Redesigning a nanobody against a Treponema toxin

The target was the toxin component of a Treponema toxin-antitoxin system, possibly just one domain of it. The site spanned several strands, their neighbouring loops and a helix near the C-terminus, with both charged and hydrophobic side chains on offer.

Target sequence: MMVVHGKFEWDSNKNEINIKKHGLSFDAILEVFNDPYFIEKIDIEHSTLKEERLIGIGSLNGFVIITIVYTERDRTRLISSRLATKKEEAFYYEQRKNFNC

Starting nanobody: EVQLVESGGGLVQPGGSLRLSCAASGVTFRIYAAGWFRQAPGKGREFVATHRILSTIARTNYADSVKGRFTISRDNAGNSVYLQMNSLRAEDTAVYYCLFVLRDEADSWKLYYYWGQGTQVTVSS

Backbone model:
């Protein structure tokens, strides 16, 4: 079942799986996309000819770094979300230093 | 060598408008993002607006203090970024810096950051 939340959307079953697996509900992490330091790239390994998947890394509340897998359609469709790994968090803060030259 | 040329700053009365431009030359990598930051006297550099591009998708983000008043845009070729500033206030007085972020062709996590030299915006009666 597709849930629509403003400019975002997600499958309710994937949200339930994400909560069970990672402890995060998709509606709780939407603000990460408003992080001015949000970094995203194409997820080449998990993209198909018909669906380009993206990986984003950003901050929730300024301290919690979140990794999101999503795709873009008319809305941003969330696929999974979890806390960033230590490597991902370190990468995020390394890139953030470039904004404080 | 990437070079950024900023223009459009100046003196304007409260409630007025300015349009900042930033043109990049010497770009050899794909532009991932462009944006505007500002620095008021005695303060750190703060985020104003960004325009990120990945594949065919573009995203804009604004600082809360400028939402509804400022609009970031870019030309179709993507080598210029603009900031339309409306309903200007005294607290918008700052040096405005443009930023371009380029993505390496071989390593998608490798980003290159280029800053302009800044253009002064002064909002005063």

Numbering runs sequentially along each chain, not by an antibody scheme. All structures and outcomes here were computed, and none was measured in a lab. Each design was built on and compared with the template, meaning the best nanobody up to that point. Substitutions always refer to the nanobody.

The first design was T50S/R59L, in CDR2. Thr50 only grazed the target's Pro36, while Arg59 formed salt bridges with its Glu40 and Glu72. According to the structural model, the pair decreased binding. The nanobody could not be placed reliably, plausibly because leucine offered those acids no countercharge.

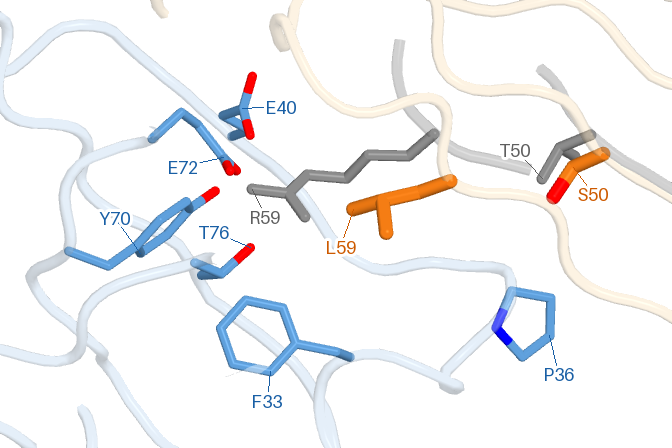
T50S/R59L near target Phe33, Pro36, Glu40 and Glu72, with old side chains gray, new ones orange and target residues blue. Each close-up shows one of several predicted models, with close polar atoms joined by dashes; some don't hold up in repeat predictions, and the text doesn't count them.

R103E/Y113F changed CDR3. Arg103 had rested against target Lys41 and hydrogen-bonded to the Glu40 backbone; Tyr113 had hydrogen-bonded to target Gln95 and lain against Asn98 and Phe99. Binding was expected to fall relative to the template. No dependable complex emerged, so the effects of the charge reversal and the missing hydroxyl could not be separated.

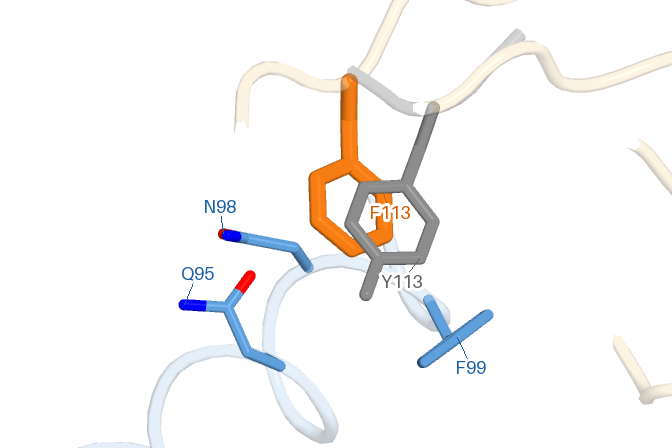
Y113F beside target Gln95, Asn98 and Phe99.

Y32L/Y113F paired the same hydroxyl removal with a change at CDR1 Tyr32, which touched target Glu40 and hydrogen-bonded to the backbone of Phe38 and Glu40. Predicted affinity weakened. The binding geometry was uncertain, but leucine cannot make side-chain hydrogen bonds, so an anchor on the target's backbone may have gone.

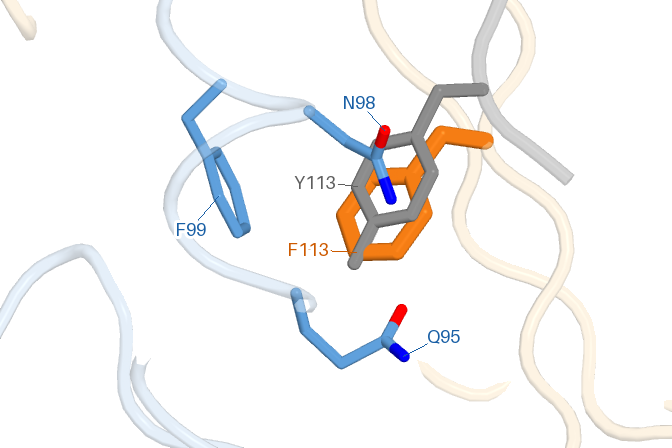
The Y113F substitution with target Gln95, Asn98 and Phe99.

In S55D/I57V, Ser55 had been hydrogen-bonded to target Glu52 and Ile57 had leaned on Glu72. Modelled binding deteriorated, and the nanobody found no clear position. An aspartate beside Glu52 could have been repelled, and valine would offer Glu72 less surface.

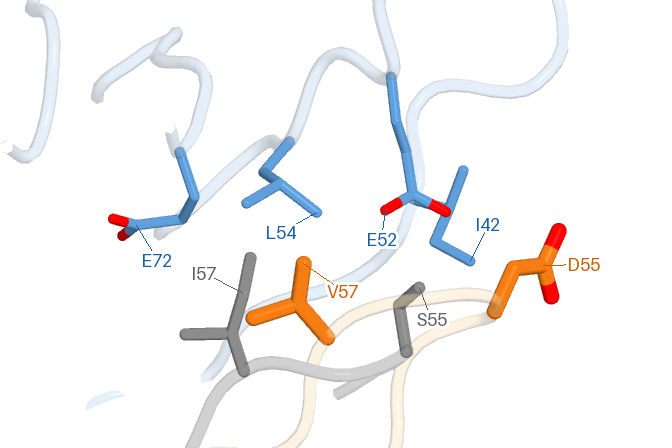
S55D/I57V among target Ile42, Glu52, Leu54 and Glu72.

Y32W/Y113T replaced both tyrosines, one bonded to the target's Phe38 and Glu40 backbone, the other facing Gln95, Asn98 and Phe99. The model indicated decreased binding, with no trustworthy arrangement to inspect. Tryptophan may have misplaced the hydrogen-bond donor, or threonine may have been too short to cover Phe99. The starting nanobody remained the template.

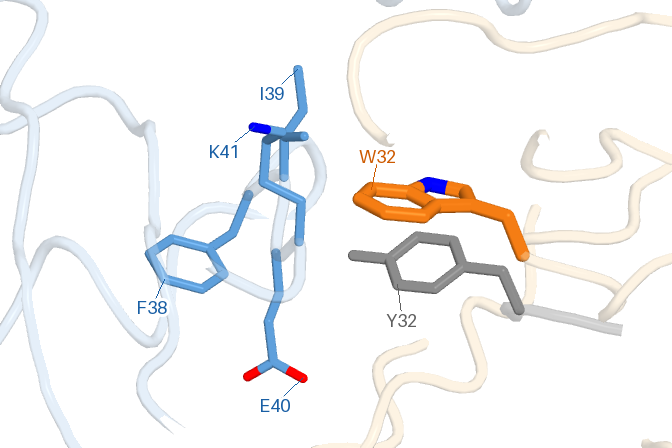
Y32W next to target Phe38, Ile39, Glu40 and Lys41.

A33L/Y113F enlarged Ala33, which had no stable contact, and removed the Tyr113 hydroxyl facing target Gln95. Binding was expected to increase greatly, and this became the template. Leu33 now reached target Phe99, Phe113 kept Asn98 and Phe99, and the nanobody's Leu111 met Ile39. Since Y113F had also appeared in weaker designs, fuller hydrophobic cover of Phe99 by Leu33 was the likelier explanation, though it was never tested alone.

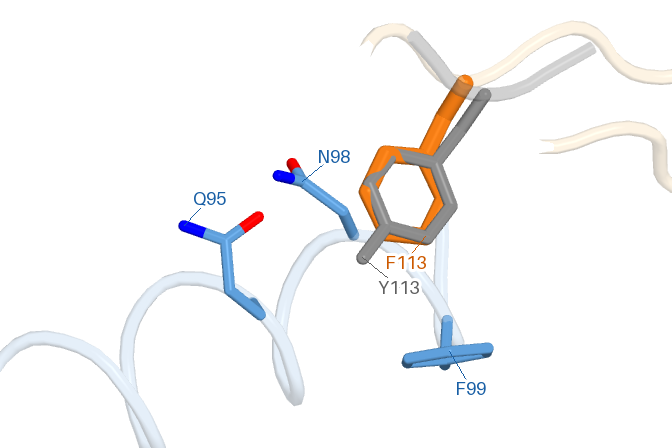
Y113F facing target Gln95, Asn98 and Phe99.

F29L/L111R altered Phe29, which made no lasting contact, and Leu111, which sat against target Ile39. Predicted affinity dropped. Leu29 stayed out of contact, and Arg111 hydrogen-bonded to the target's Glu40 backbone, while the nanobody's Arg103 lost that bond and its Lys41 contact. The arginines may have competed, or Phe29 may have supported the shape of CDR1.

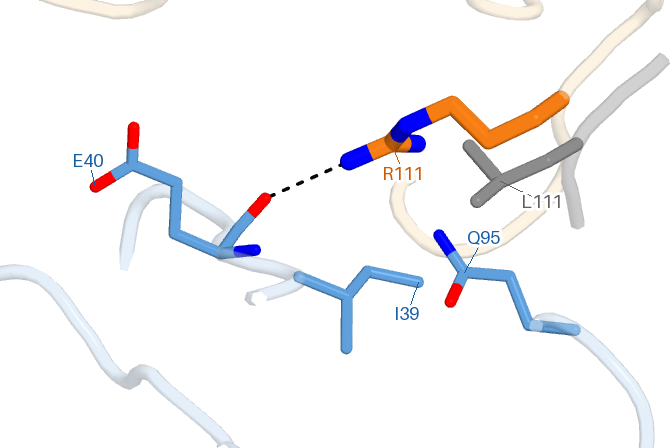
L111R with target Ile39, Glu40 and Gln95.

I57N/F113L replaced the isoleucine against target Glu72 and the ring against Asn98 and Phe99. Computed binding deteriorated sharply, and no convincing complex formed. Both substitutions gave up nonpolar surface, so either contact could have failed.

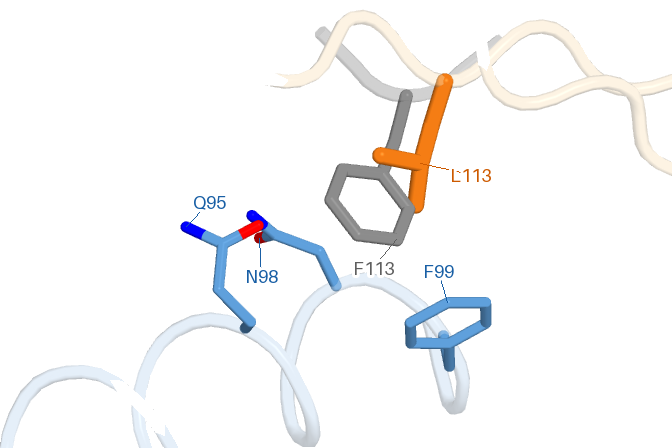
F113L near target Gln95, Asn98 and Phe99.

R103Q/A106P changed Arg103, at target Lys41 and the Glu40 backbone, and Ala106, which had no persistent contact. According to the model, binding increased, and both were carried forward. Gln103 kept the backbone bond, while Pro106 nestled against target Ile42 and made a main-chain hydrogen bond with it. Proline may have steadied CDR3 in a useful shape, and glutamine removed a positive charge from beside Lys41.

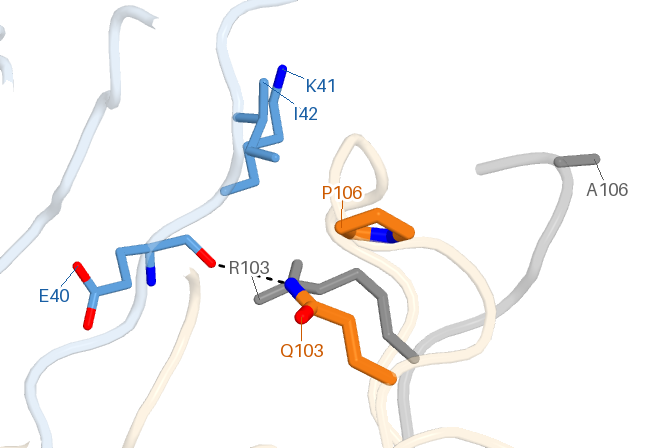
R103Q/A106P along target Glu40, Lys41 and Ile42.

P106W/D107M put larger hydrophobic side chains at two positions touching target Ile42. Binding was expected to decrease steeply. Yet Trp106 kept the contact and main-chain bond, and Met107 touched both Ile42 and Ile44. The local contacts did not explain the result, although the nanobody's Arg45, Arg52 and Ser55 lost interactions, hinting at a shifted fit.

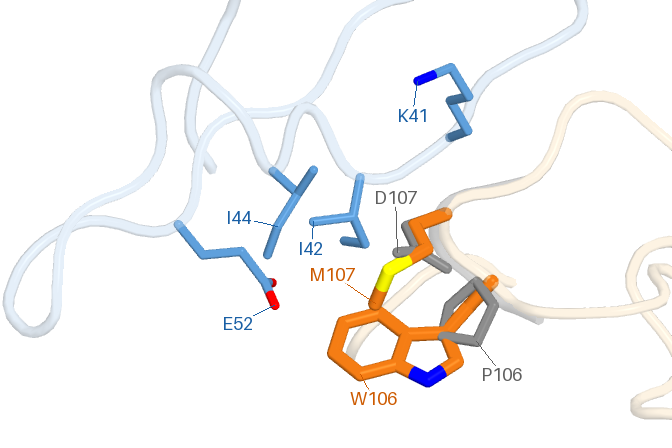
P106W/D107M around target Lys41, Ile42, Ile44 and Glu52.

S108R/F113Y lengthened Ser108, which just brushed target Lys41, and restored the hydroxyl on the ring beside Asn98 and Phe99. Predicted affinity weakened greatly. Tyr113 regained its bond to target Gln95, but Arg108 still hardly reached Lys41, and the nanobody's Arg52 lost its salt bridge to Glu40. Positive charge near Lys41 may have been unwelcome; the recovered hydrogen bond was evidently not enough.

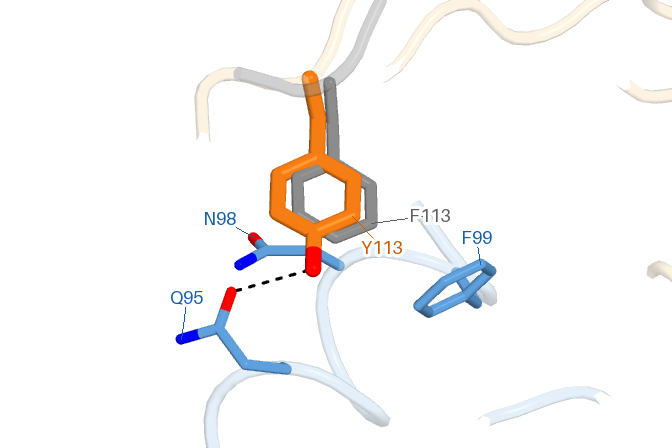
F113Y opposite target Gln95, Asn98 and Phe99.

L33Y/T50E changed the leucine on target Phe99 and the threonine at the edge of Pro36. Modelled binding fell a long way. Tyr33 still touched Phe99, but the nanobody's Phe37 lost target Tyr37 and Phe99, and Tyr32 lost its bond to Phe38. The larger ring may have crowded this patch, and Glu50 brought an acid close to the target's Asp35.

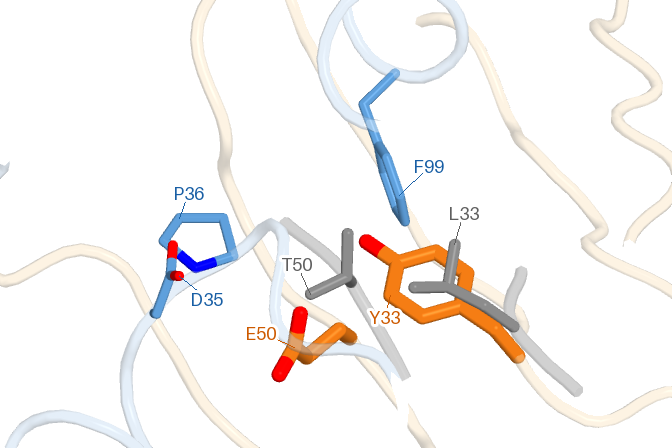
L33Y/T50E with target Asp35, Pro36 and Phe99.

P106Q/W109Y replaced the proline at target Ile42 and a tryptophan that contacted Ile39, Glu40, Lys41, Ile55, Ile57 and Phe91. The model indicated a large decrease in binding. Gln106 made no stable contact, Tyr109 retained only Lys41 and Phe91, and the nanobody's Asp107 left Ile42. The smaller, more polar ring probably could not fill the target's isoleucine-lined patch, and the loop had lost its proline too.

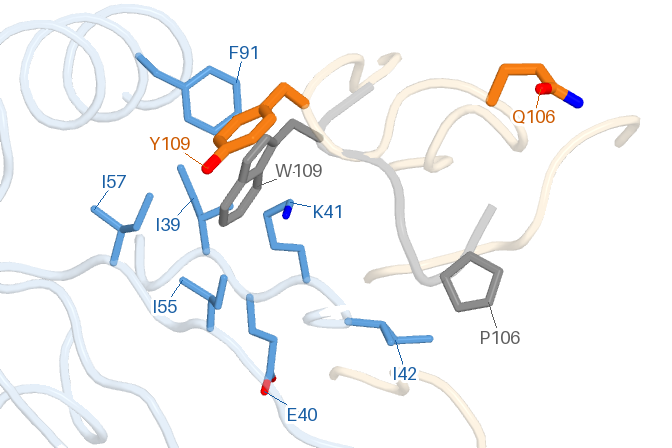
P106Q/W109Y amid target Ile39, Lys41, Ile42, Ile55, Ile57 and Phe91.

L33T/R52M altered the leucine on target Phe99 and Arg52, which lay against Phe38, bonded to the Phe33 backbone and formed a salt bridge with Glu40. Binding was expected to drop markedly. Thr33 no longer held Phe99, and Met52 kept only Phe38. Lost hydrophobic cover and lost charge pairing could both have contributed.

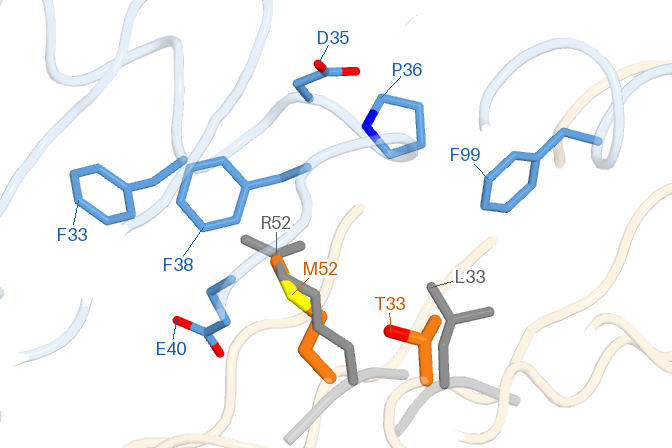
L33T/R52M near target Phe33, Phe38, Glu40 and Phe99.

Q103E/P106A changed the glutamine bonded to the target's Glu40 backbone and the proline on Ile42. Predicted affinity was much weaker. Glu103 gained a salt bridge with target Lys41 but gave up the backbone bond, and Ala106 let go of Ile42. The new charge pair apparently could not make up for the lost hold along that strand.

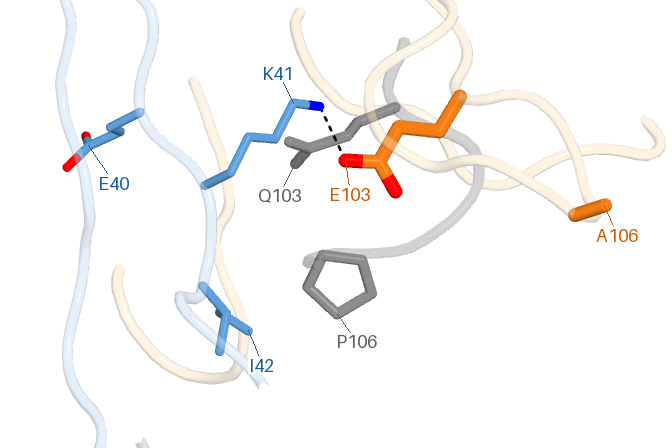
Q103E/P106A beside target Glu40, Lys41 and Ile42.

T56I/L111R replaced Thr56, which hydrogen-bonded to target Glu72 through both side chain and backbone, and Leu111, on Ile39. Computed binding improved, making this the template. Ile56 kept the backbone bond and settled against Glu72. Arg111 touched Ile39 and took over the Glu40 backbone bond from the nanobody's Gln103. Unlike in F29L/L111R, it had no competing arginine at 103, which may have helped, though the gain could equally have come from Ile56.

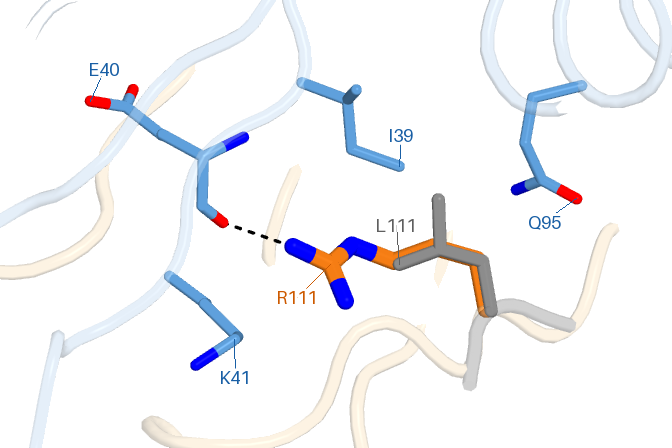
L111R alongside target Ile39, Glu40, Lys41 and Gln95.

R52V/P106W changed the arginine at target Phe38 and Glu40 and the proline at Ile42. According to the model, binding decreased greatly, and the complex could no longer be predicted with confidence. Valine has neither the reach nor the charge to pair with Glu40, and tryptophan lacks the backbone constraint of proline, so both were plausible causes.

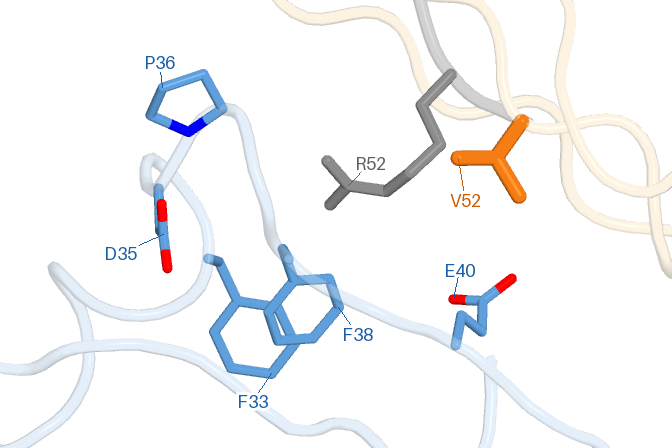
R52V with target Phe33, Asp35, Pro36, Phe38 and Glu40.

L33A/I56S shrank the leucine on target Phe99 and the isoleucine on Glu72. Binding was expected to fall far below that of the template. Neither new residue kept a stable contact, and the nanobody's Ile57 and Tyr32 lost hydrogen bonds to Glu72 and Phe38, respectively. Small side chains at both positions probably loosened separate parts of the interface together.

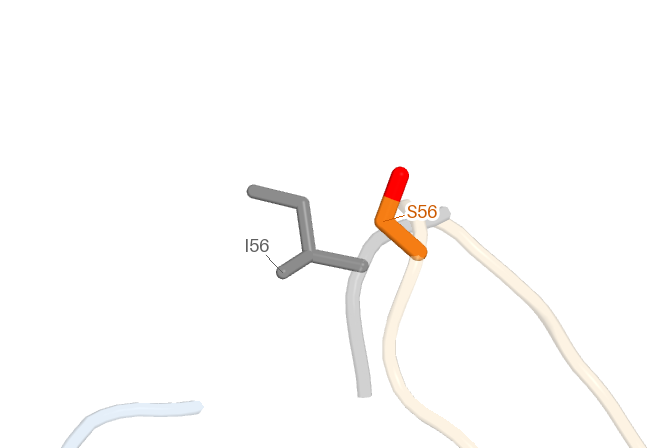
I56S, with the old nanobody overlaid on the new pose and no target residue near enough to draw.

The best design overall was therefore A33L/T56I/R103Q/A106P/L111R/Y113F. It was predicted to bind far better than the starting nanobody, with a confidently modelled interface.

Final nanobody: EVQLVESGGGLVQPGGSLRLSCAASGVTFRIYLAGWFRQAPGKGREFVATHRILSIIARTNYADSVKGRFTISRDNAGNSVYLQMNSLRAEDTAVYYCLFVLQDEPDSWKRYFYWGQGTQVTVSS

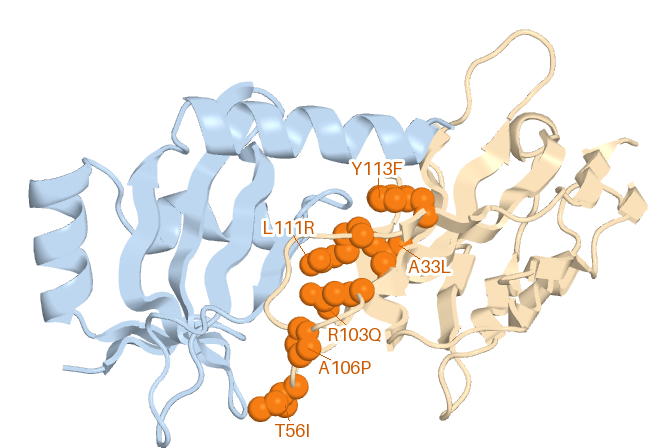
The final complex, with the target pale blue, the nanobody pale orange and side chains differing from the start shown as orange spheres.

Because substitutions always came in pairs, the preferences at individual positions are inferences. The predictions favored hydrophobic cover for the target's Phe99, with leucine at nanobody position 33 and phenylalanine at 113 joining Phe37, Leu99 and Trp115. They also favored the broad ring of Trp109 against the target's Ile39, Ile55, Ile57 and Phe91.

Along the target's Phe38 to Ile42 stretch, the favored designs engaged the backbone, using the side chains of Tyr32 and Arg111 and the main chain of Pro106, with neutral glutamine at 103. The acidic side of the site suited Arg52 for target Glu40, Arg59 for Glu72 and Ser55 for Glu52, with Ile56 and Ile57 supplying backbone bonds and nonpolar surface at Glu72.

The predictions argued against shrinking the hydrophobic anchors, replacing Tyr32 or Pro106, removing the CDR2 arginines, or putting acids near the target's Asp35 and Glu52. They favored keeping these contacts together over gaining an isolated hydrogen bond or salt bridge at their expense.